# Nanobody variants against a DUF3572 domain-containing protein

The target was a DUF3572 domain-containing protein from Hyphomicrobiales.

Target sequence: MQHFQEEPENSASEQDLAIAILVWLSREPEMLSRFCALSGVEAGQLRALAGDPGFARAMIGFIAGHEPTLMAFCSDNDIAPETVSRAWQRLEYGHGGDE

Starting nanobody (numbered sequentially, as is the target): QVQLQESGGGLVQAGGSLRLSCVASGRPLGRALMVWFRQAPGKERKFVAAIDGRGSFVAESVKGRFTISRDNAKNTVHLQMNSLKPEDTAVYYCHSFRINDGEDYWGKGTQVTVSS

Predicted starting complex, target first:
């Protein structure tokens, strides 16, 4: 039994991708400002967001929703854009939405 | 085939410091995303800090107190924990993730106990 290790609604890979985006934003001040403006999240609350159940959706949605941002993130981190798109599709359809 | 082993945990009084280490074996760290999580008894696992090849980020609850760093020559990631508080008491886990491969690895954890 996974008695008290709660399963987050996101998979580990989605949480990890979201963390990678957060690390990237921390070194990209202009992108961080855009994230805060678009999401309504204040810069001072960004660090608390990592513990929030909606964290992965916020981070991955921000990247996936704007192609130039997606390409910049993926180029900077040597990540295939398809990896981000698949993660976003999983979040949009829920946890393995075709089950 | 990557193994992660944490060390450096223990019992410390509030206000004290500890330095955790996470040694990777089987493959060089390279630019892999390395993350520290912690889990207090009865609580969900929470993000503490992350580092990749170019930058790092720490959770708000530990900002100004914890610093994450990497030593690629020793294939090791460190978490320097200063000004420790009882609420920092948890098992601390090292986690390695290579995003394109979908591979993830977890250490077995190291206990940190901060007494008041």
């Amino acid at each position: 039994m996974q008695h008290f290790q709660e399963e987050p609604e996101n998979s580990a890979s989605e949480q990890d991708l979201a963390i990678a985006i957060l690390v990237w934003l921390s070194r990209e001040p202009e992108m961080l400002s855009r994230f805060c403006a678009l999401s309504g999240v204040e810069a001072g609350q960004l660090r608390a967001l990592a513990g929030d159940p909606g964290f992965a959706r916020a981070m991955i949605g921000f990247i996936a929703g704007h192609e130039p941002t997606l390409m910049a993130f993926c180029s900077d981190n040597d990540i295939a854009p398809e990896t981000v798109s698949r993660a976003w599709q999983r979040l949009e359809y829920g946890h393995g939405g075709d089950e | 085939q990557v193994q992660l082993q944490e060390s450096g945990g223990g019992l410390v009084q509030a206000g004290g410091s500890l330095r955790l280490s996470c040694v990777a074996s089987g493959r060089p760290l390279g630019r892999a995303l390395m993350v520290w999580f912690r889990q207090a008894p009865g609580k969900e696992r929470k993000f503490v800090a992350a580092i990749d090849g170019r930058g790092s980020f720490v959770a708000e609850s530990v900002k100004g107190r914890f610093t994450i760093s990497r030593d690629n020559a020793k294939n090791t990631v460190h978490l320097q924990m200063n000004s420790l508080k009882p609420e920092d008491t948890a098992v601390y886990y090292c986690h390695s993730f290579r995003i394109n491969d979908g591979e993830d690895y977890w250490g077995k954890g190291t206990q940190v106990t901060v007494s008041s």

All structures and binding outcomes here were predicted by computation, and none was measured.

1. Changing the binder's A to E at position 59 and F to H at position 97 left predicted binding essentially unchanged. Position 59, in CDR2, only grazed target R47 either way. In CDR3, H97 kept the phenylalanine's contacts with target S13 and D16 and added a hydrogen bond to D16, while binder R31 lost its salt bridge to target D78. The starting design remained the running best.

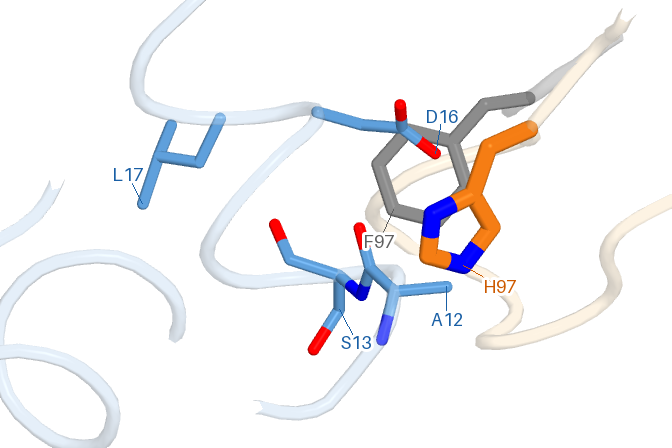
F to H at position 97 near target A12, S13, D16 and L17, with the old side chain gray, the new one orange and target residues blue. Only one of the repeated predictions is pictured each time, with dashes for its possible hydrogen bonds; the text counts only contacts that most of the models share.

2. Four mutations, D to N at position 52, R to A at 54, I to V at 99 and N to Q at 100, made binding far less likely, by the model. The originals had formed salt bridges from CDR2 to target R27 and D76, and CDR3 contacts with target L17 and the D78–A80 stretch. Removing both charges may have been costly, but the variant could not be placed reliably, so the cause stayed uncertain.

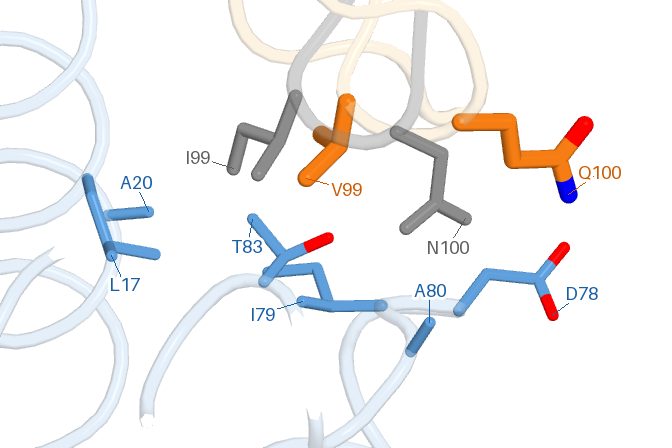
I to V at position 99 and N to Q at 100, with target L17, A20, D78, I79, A80 and T83.

3. With R to K at position 54 and G to Y at 102, the modelled interaction got much stronger. K54 kept the salt bridge to target D76 without the arginine's close approach to the like-charged target R27. In CDR3, G102 had made no lasting contact, whereas Y102 lay against target S13, E14, T83 and R90 and hydrogen-bonded to E14 and R90. Added surface and eased repulsion could both have contributed. This variant became the running best.

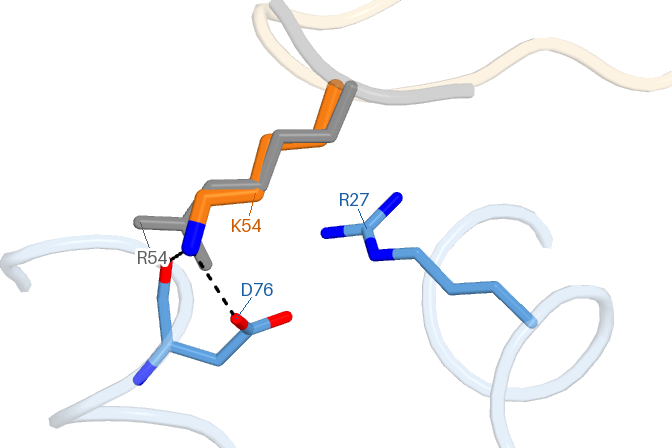
R to K at position 54, beside target R27 and D76.

4. Predicted binding was sharply reduced by G to A at position 55, V to N at 58, N to K at 100 and Y to K at 102. K102 gave up the tyrosine's contacts and put a positive charge near target R90, a plausible source of harm. K100 swapped backbone hydrogen bonds for a salt bridge to target D78. In CDR2, A55 met target R27 and N58 kept the backbone bond to target R47, but K54 lost its bridge to target D76.

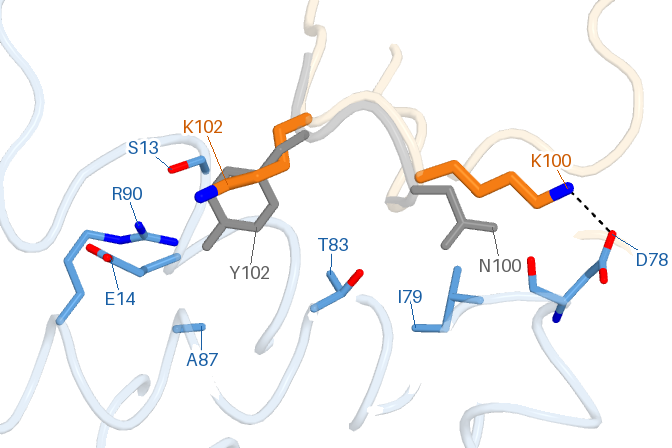
Y to K at position 102 and N to K at 100, with target S13, E14, D78, I79, T83, A87 and R90.

5. The pairing of L to F at position 33 with F to H at 97 was predicted to be very harmful. In CDR1, F33 kept leucine's contacts with target I19 and A20 and also reached D16. H97 hydrogen-bonded to target D16 but left L17, and binder Y102 lost its bond to target E14. Because H97 had been tolerated in variant 1, crowding by F33 seemed the likelier cause, although the backgrounds differed.

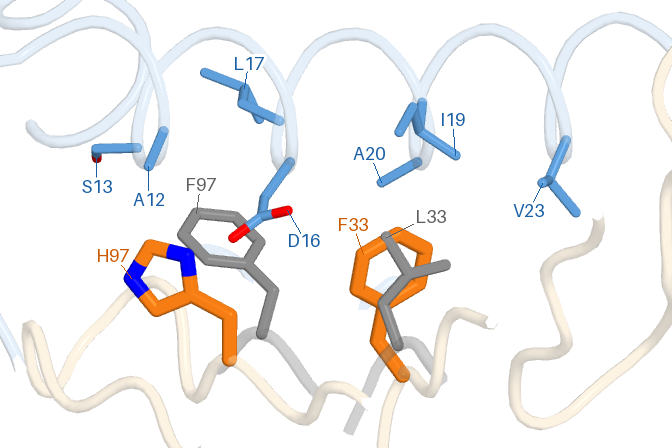
F to H at position 97 and L to F at 33, with target A12, S13, D16, L17, I19, A20 and V23.

6. The modelled interaction got weaker with L to I at position 29, L to V at 33, K to R at 54 and F to I at 57. Position 29 stayed clear of the target. The shorter V33 scarcely reached target I19 and A20, and I57 kept target L22 and R47 but lost V23. R54 brought back the like-charge approach to target R27, now without the bridge to D76. Looser packing and repulsion were both possible explanations.

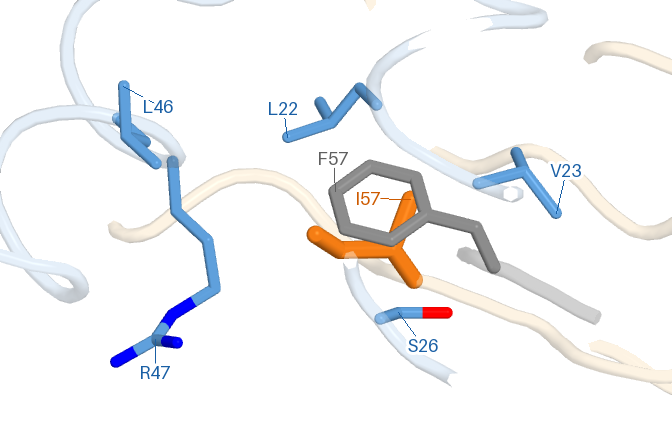
F to I at position 57, among target L22, V23, S26, L46 and R47.

7. Introducing F to Y at position 97 and N to R at 100 was expected to hurt. Y97 retained target D16 but lost S13 and L17, and binder Y102 came away from target E14. R100 replaced the asparagine's backbone bonds and I79 contact on the target with a salt bridge to D78. The extra hydroxyl at 97 may have unsettled CDR3, though the pair was not separated.

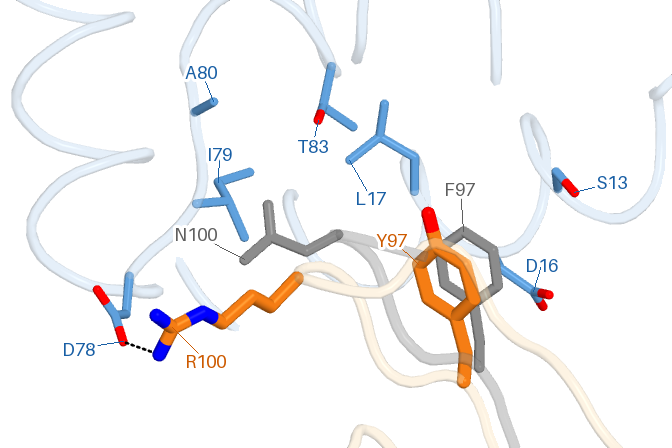
F to Y at position 97 and N to R at 100, with target S13, D16, L17, D78, I79, A80 and T83.

8. Together, I to L at position 99 and N to K at 100 were predicted to be harmless, with no clear gain. L99 added target F73 and N77 to the isoleucine's A20 and I79, and K100 traded backbone bonds for a salt bridge to target D78. Small losses at binder F97 and Y102 may have offset this. Variant 3 remained the running best.

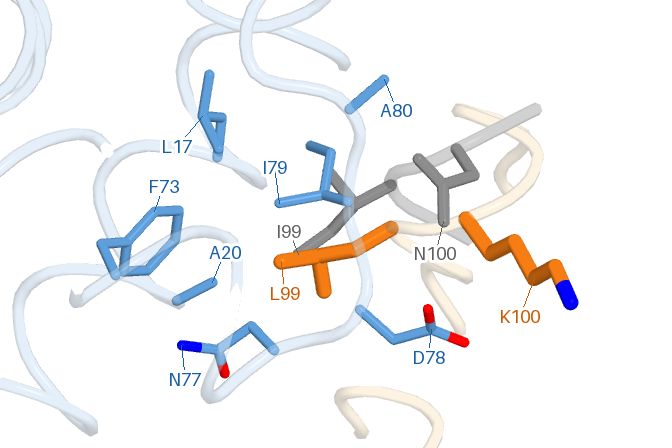
I to L at position 99 and N to K at 100, with target L17, A20, F73, N77, D78, I79 and A80.

9. A variant carrying S to Y at position 56, F to P at 57, F to M at 97 and I to F at 99 was much less likely to bind, by the model. S56 had been peripheral, but F57 had covered target L22, V23 and R47, F97 had met target S13, D16 and L17, and I99 target A20 and I79. Proline can distort a loop, but with no dependable structure, no mutation could be singled out.

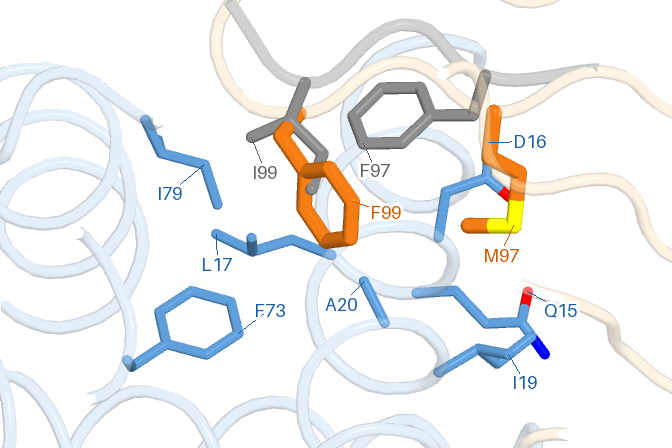
I to F at position 99 and F to M at 97, laid onto the earlier design's pose, with target Q15, D16, L17, I19, A20, F73 and I79.

10. Predicted binding was improved by V to E at position 58, I to L at 99, N to R at 100 and D to S at 104. D104, in CDR3, had sat near the like-charged target D16. S104 instead hydrogen-bonded to D16, touched target A12 and made a backbone bond to target N10. E58 kept the backbone bond to target R47, L99 added target N77, and R100 bridged to target D78. Since similar mutations at 99 and 100 had been neutral, relieving repulsion at 104 was the most plausible benefit. This became the running best.

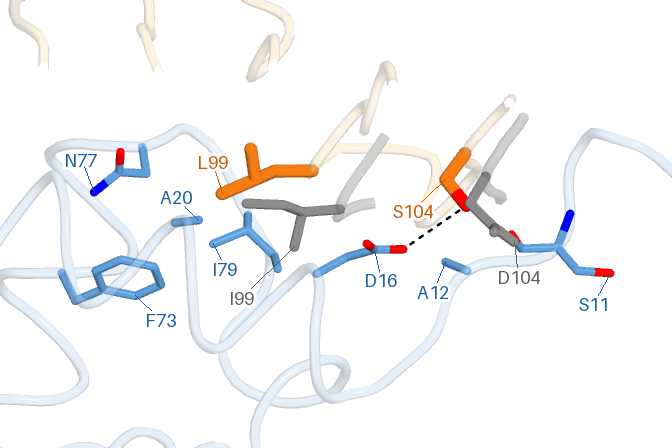
I to L at position 99 and D to S at 104, with target S11, A12, D16, A20, F73, N77 and I79.

11. Replacing D with F at position 52 and G with D at 55 greatly weakened the modelled interaction. F52 exchanged the salt bridge to target R27 for contacts with target A20, V23 and N77. D55 formed its own bridge to R27, which glycine had only brushed, while binder K54 lost contact with that arginine. The charge's position, or glycine's backbone freedom, may have mattered more than simply having a bridge.

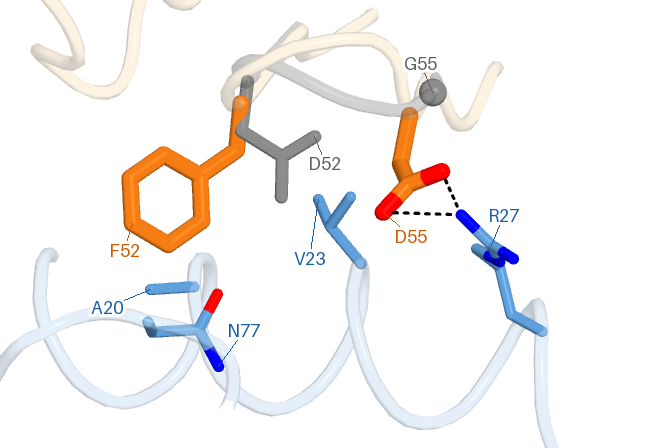
D to F at position 52 and G to D at 55, with target A20, V23, R27 and N77.

12. The combination of F to I at position 97 and S to D at 104 was expected to hurt badly. I97 kept target D16 but lost A12 and L17. D104 gave up the serine's contacts and again faced the negative charge of target D16. Binder Y102 also lost its bonds to target E14 and R90, suggesting a wider disturbance of CDR3.

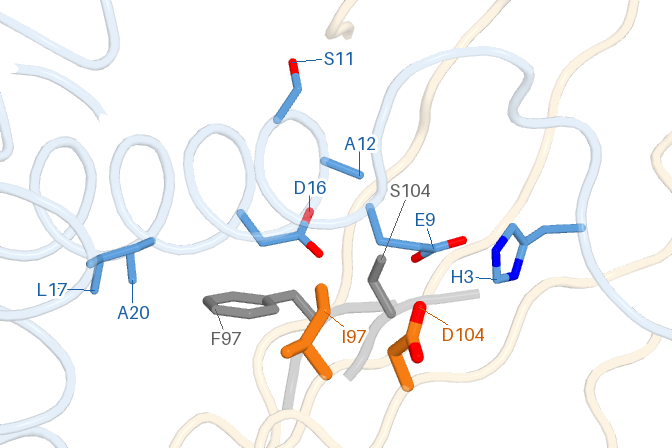
F to I at position 97 and S to D at 104, with target H3, E9, S11, A12, D16, L17 and A20.

13. Predicted binding was about the same after R to K at position 31 and F to I at 57. In CDR1, R31 had by then only skimmed target D76, N77 and D78, and K31 made no lasting contact. I57 held target L22 and R47 but lost S26, while binder E58 gained a salt bridge to target R47. A ring at 57 seemed dispensable, but neither mutation was kept.

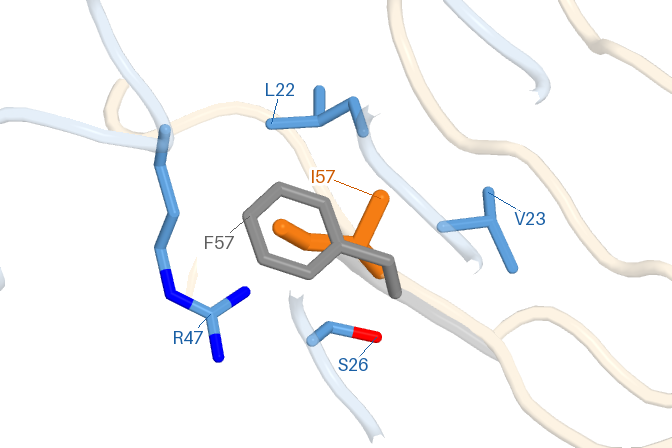
F to I at position 57, with target L22, V23, S26 and R47.

14. Mutating R to Y at position 100 and S to L at 104 reduced predicted binding. Y100 could not form the salt bridge and hardly reached target D78. L104 rested against target S13 in place of the serine's bonds to N10 and D16, and binder Y102 lost its hydrogen bonds too. Both sites appeared better served by polar pairing than by bulk.

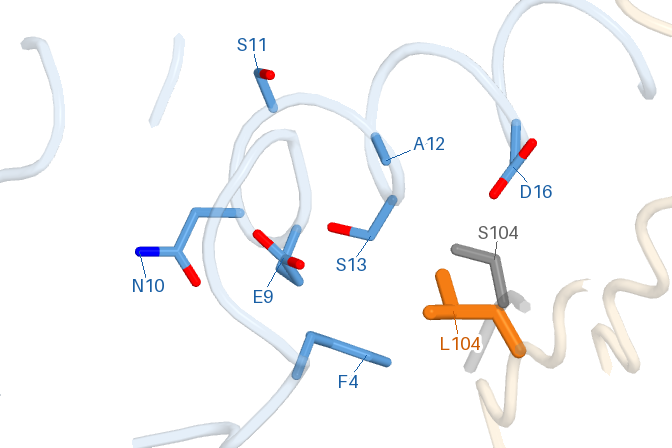
S to L at position 104, with target F4, E9, N10, S11, A12, S13 and D16.

15. By the model, G to L at position 55 with Y to R at 105 made binding far less likely. L55 pressed against target R27, which binder K54 no longer touched. In CDR3, R105 exchanged the tyrosine's contact with target N10 for a salt bridge to E9, and binder S104 lost its bond to target D16. As with alanine and aspartate, a side chain at 55 may have crowded the loop, though none was tried alone.

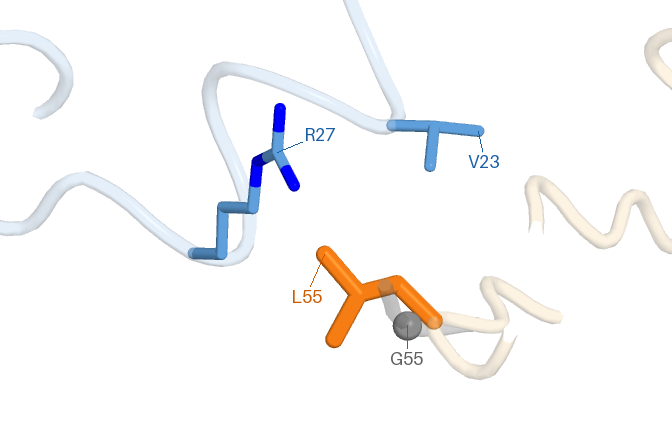
G to L at position 55, beside target V23 and R27.

16. The mutations R to L at position 100 and Y to R at 102 were predicted to be strongly harmful. L100 lost the bridge to target D78. R102 bridged to target E7 and bonded to the A12 backbone, but abandoned target E14, L17, T83 and R90 and approached the positive R86. As in variant 4, a cation seemed a poor substitute for tyrosine near these arginines.

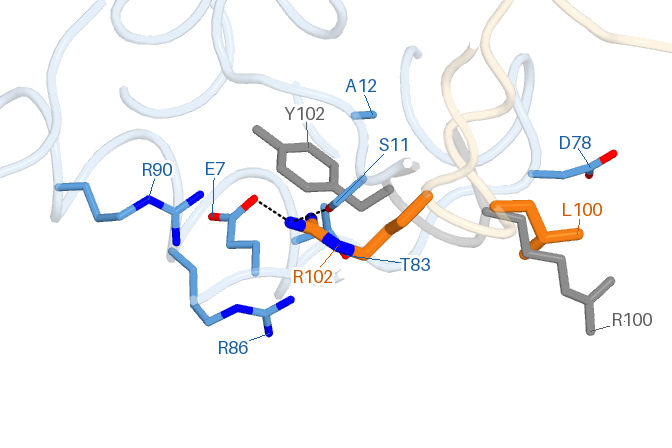
Y to R at position 102 and R to L at 100, with target E7, S11, A12, D78, T83, R86 and R90.

17. With S to T at position 56 and S to R at 104, the modelled interaction got weaker. T56, like serine, stayed at the fringe near target S26. R104 formed a salt bridge to target D16 and touched A12 and S13, but lost the backbone bond to N10, and binder Y102 lost its bond to target R90. Small size may have counted for more here than complementary charge.

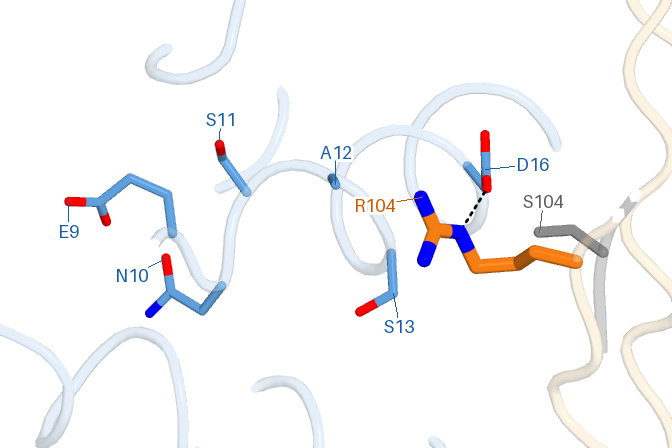
S to R at position 104, with target E9, N10, S11, A12, S13 and D16.

18. Substituting E to W at position 58 and R to K at 100 left predicted binding much as it was. W58 kept the backbone bond to target R47 and also leaned against it, while binder K63 lost that contact. K100 preserved the bridge to target D78. The main interactions evidently survived both swaps, and neither was carried forward.

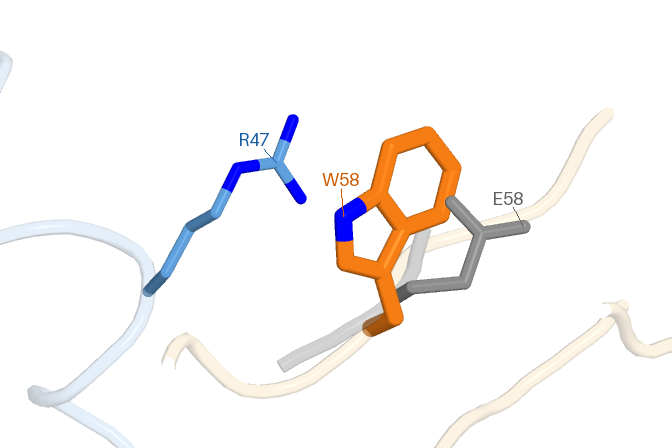
E to W at position 58, beside target R47.

Variant 10 was the best overall, with a confidently modelled interface and predicted binding far better than at the start. It carried K54, E58, L99, R100, Y102 and S104.

Final sequence: QVQLQESGGGLVQAGGSLRLSCVASGRPLGRALMVWFRQAPGKERKFVAAIDGKGSFEAESVKGRFTISRDNAKNTVHLQMNSLKPEDTAVYYCHSFRLRDYESYWGKGTQVTVSS

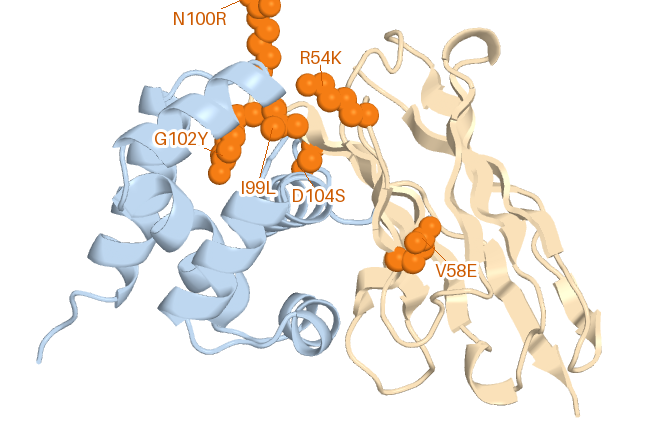
The whole final complex, with the target pale blue, the binder pale orange and side chains that differ from the start as orange spheres.

The predictions favored a hydrophobic core with well-placed polar contacts around it, though mutations always came in groups, so each preference is an inference. Binder L33, V35, F37 and F47 covered helical target I19, F97 met target D16 and L17, and leucine or isoleucine at 99 fitted target A20 and I79. Position 57 accepted phenylalanine or isoleucine against target L22 and R47.

In CDR3, the model preferred tyrosine at 102, bonding to target E14 and R90, and a small, neutral serine at 104, which joined binder H95 in bonding to target D16. Position 100 accepted arginine or lysine opposite target D78. In CDR2, it favored D52 and K54 beside target R27, with glycine at 55. Position 58 bonded through its backbone and tolerated varied side chains.

The predictions argued against negative charge or bulk at 104, positive charge at 102, any side chain at 55, resizing L33 and removing the charge at 52. New salt bridges did not rescue variants that disturbed these features.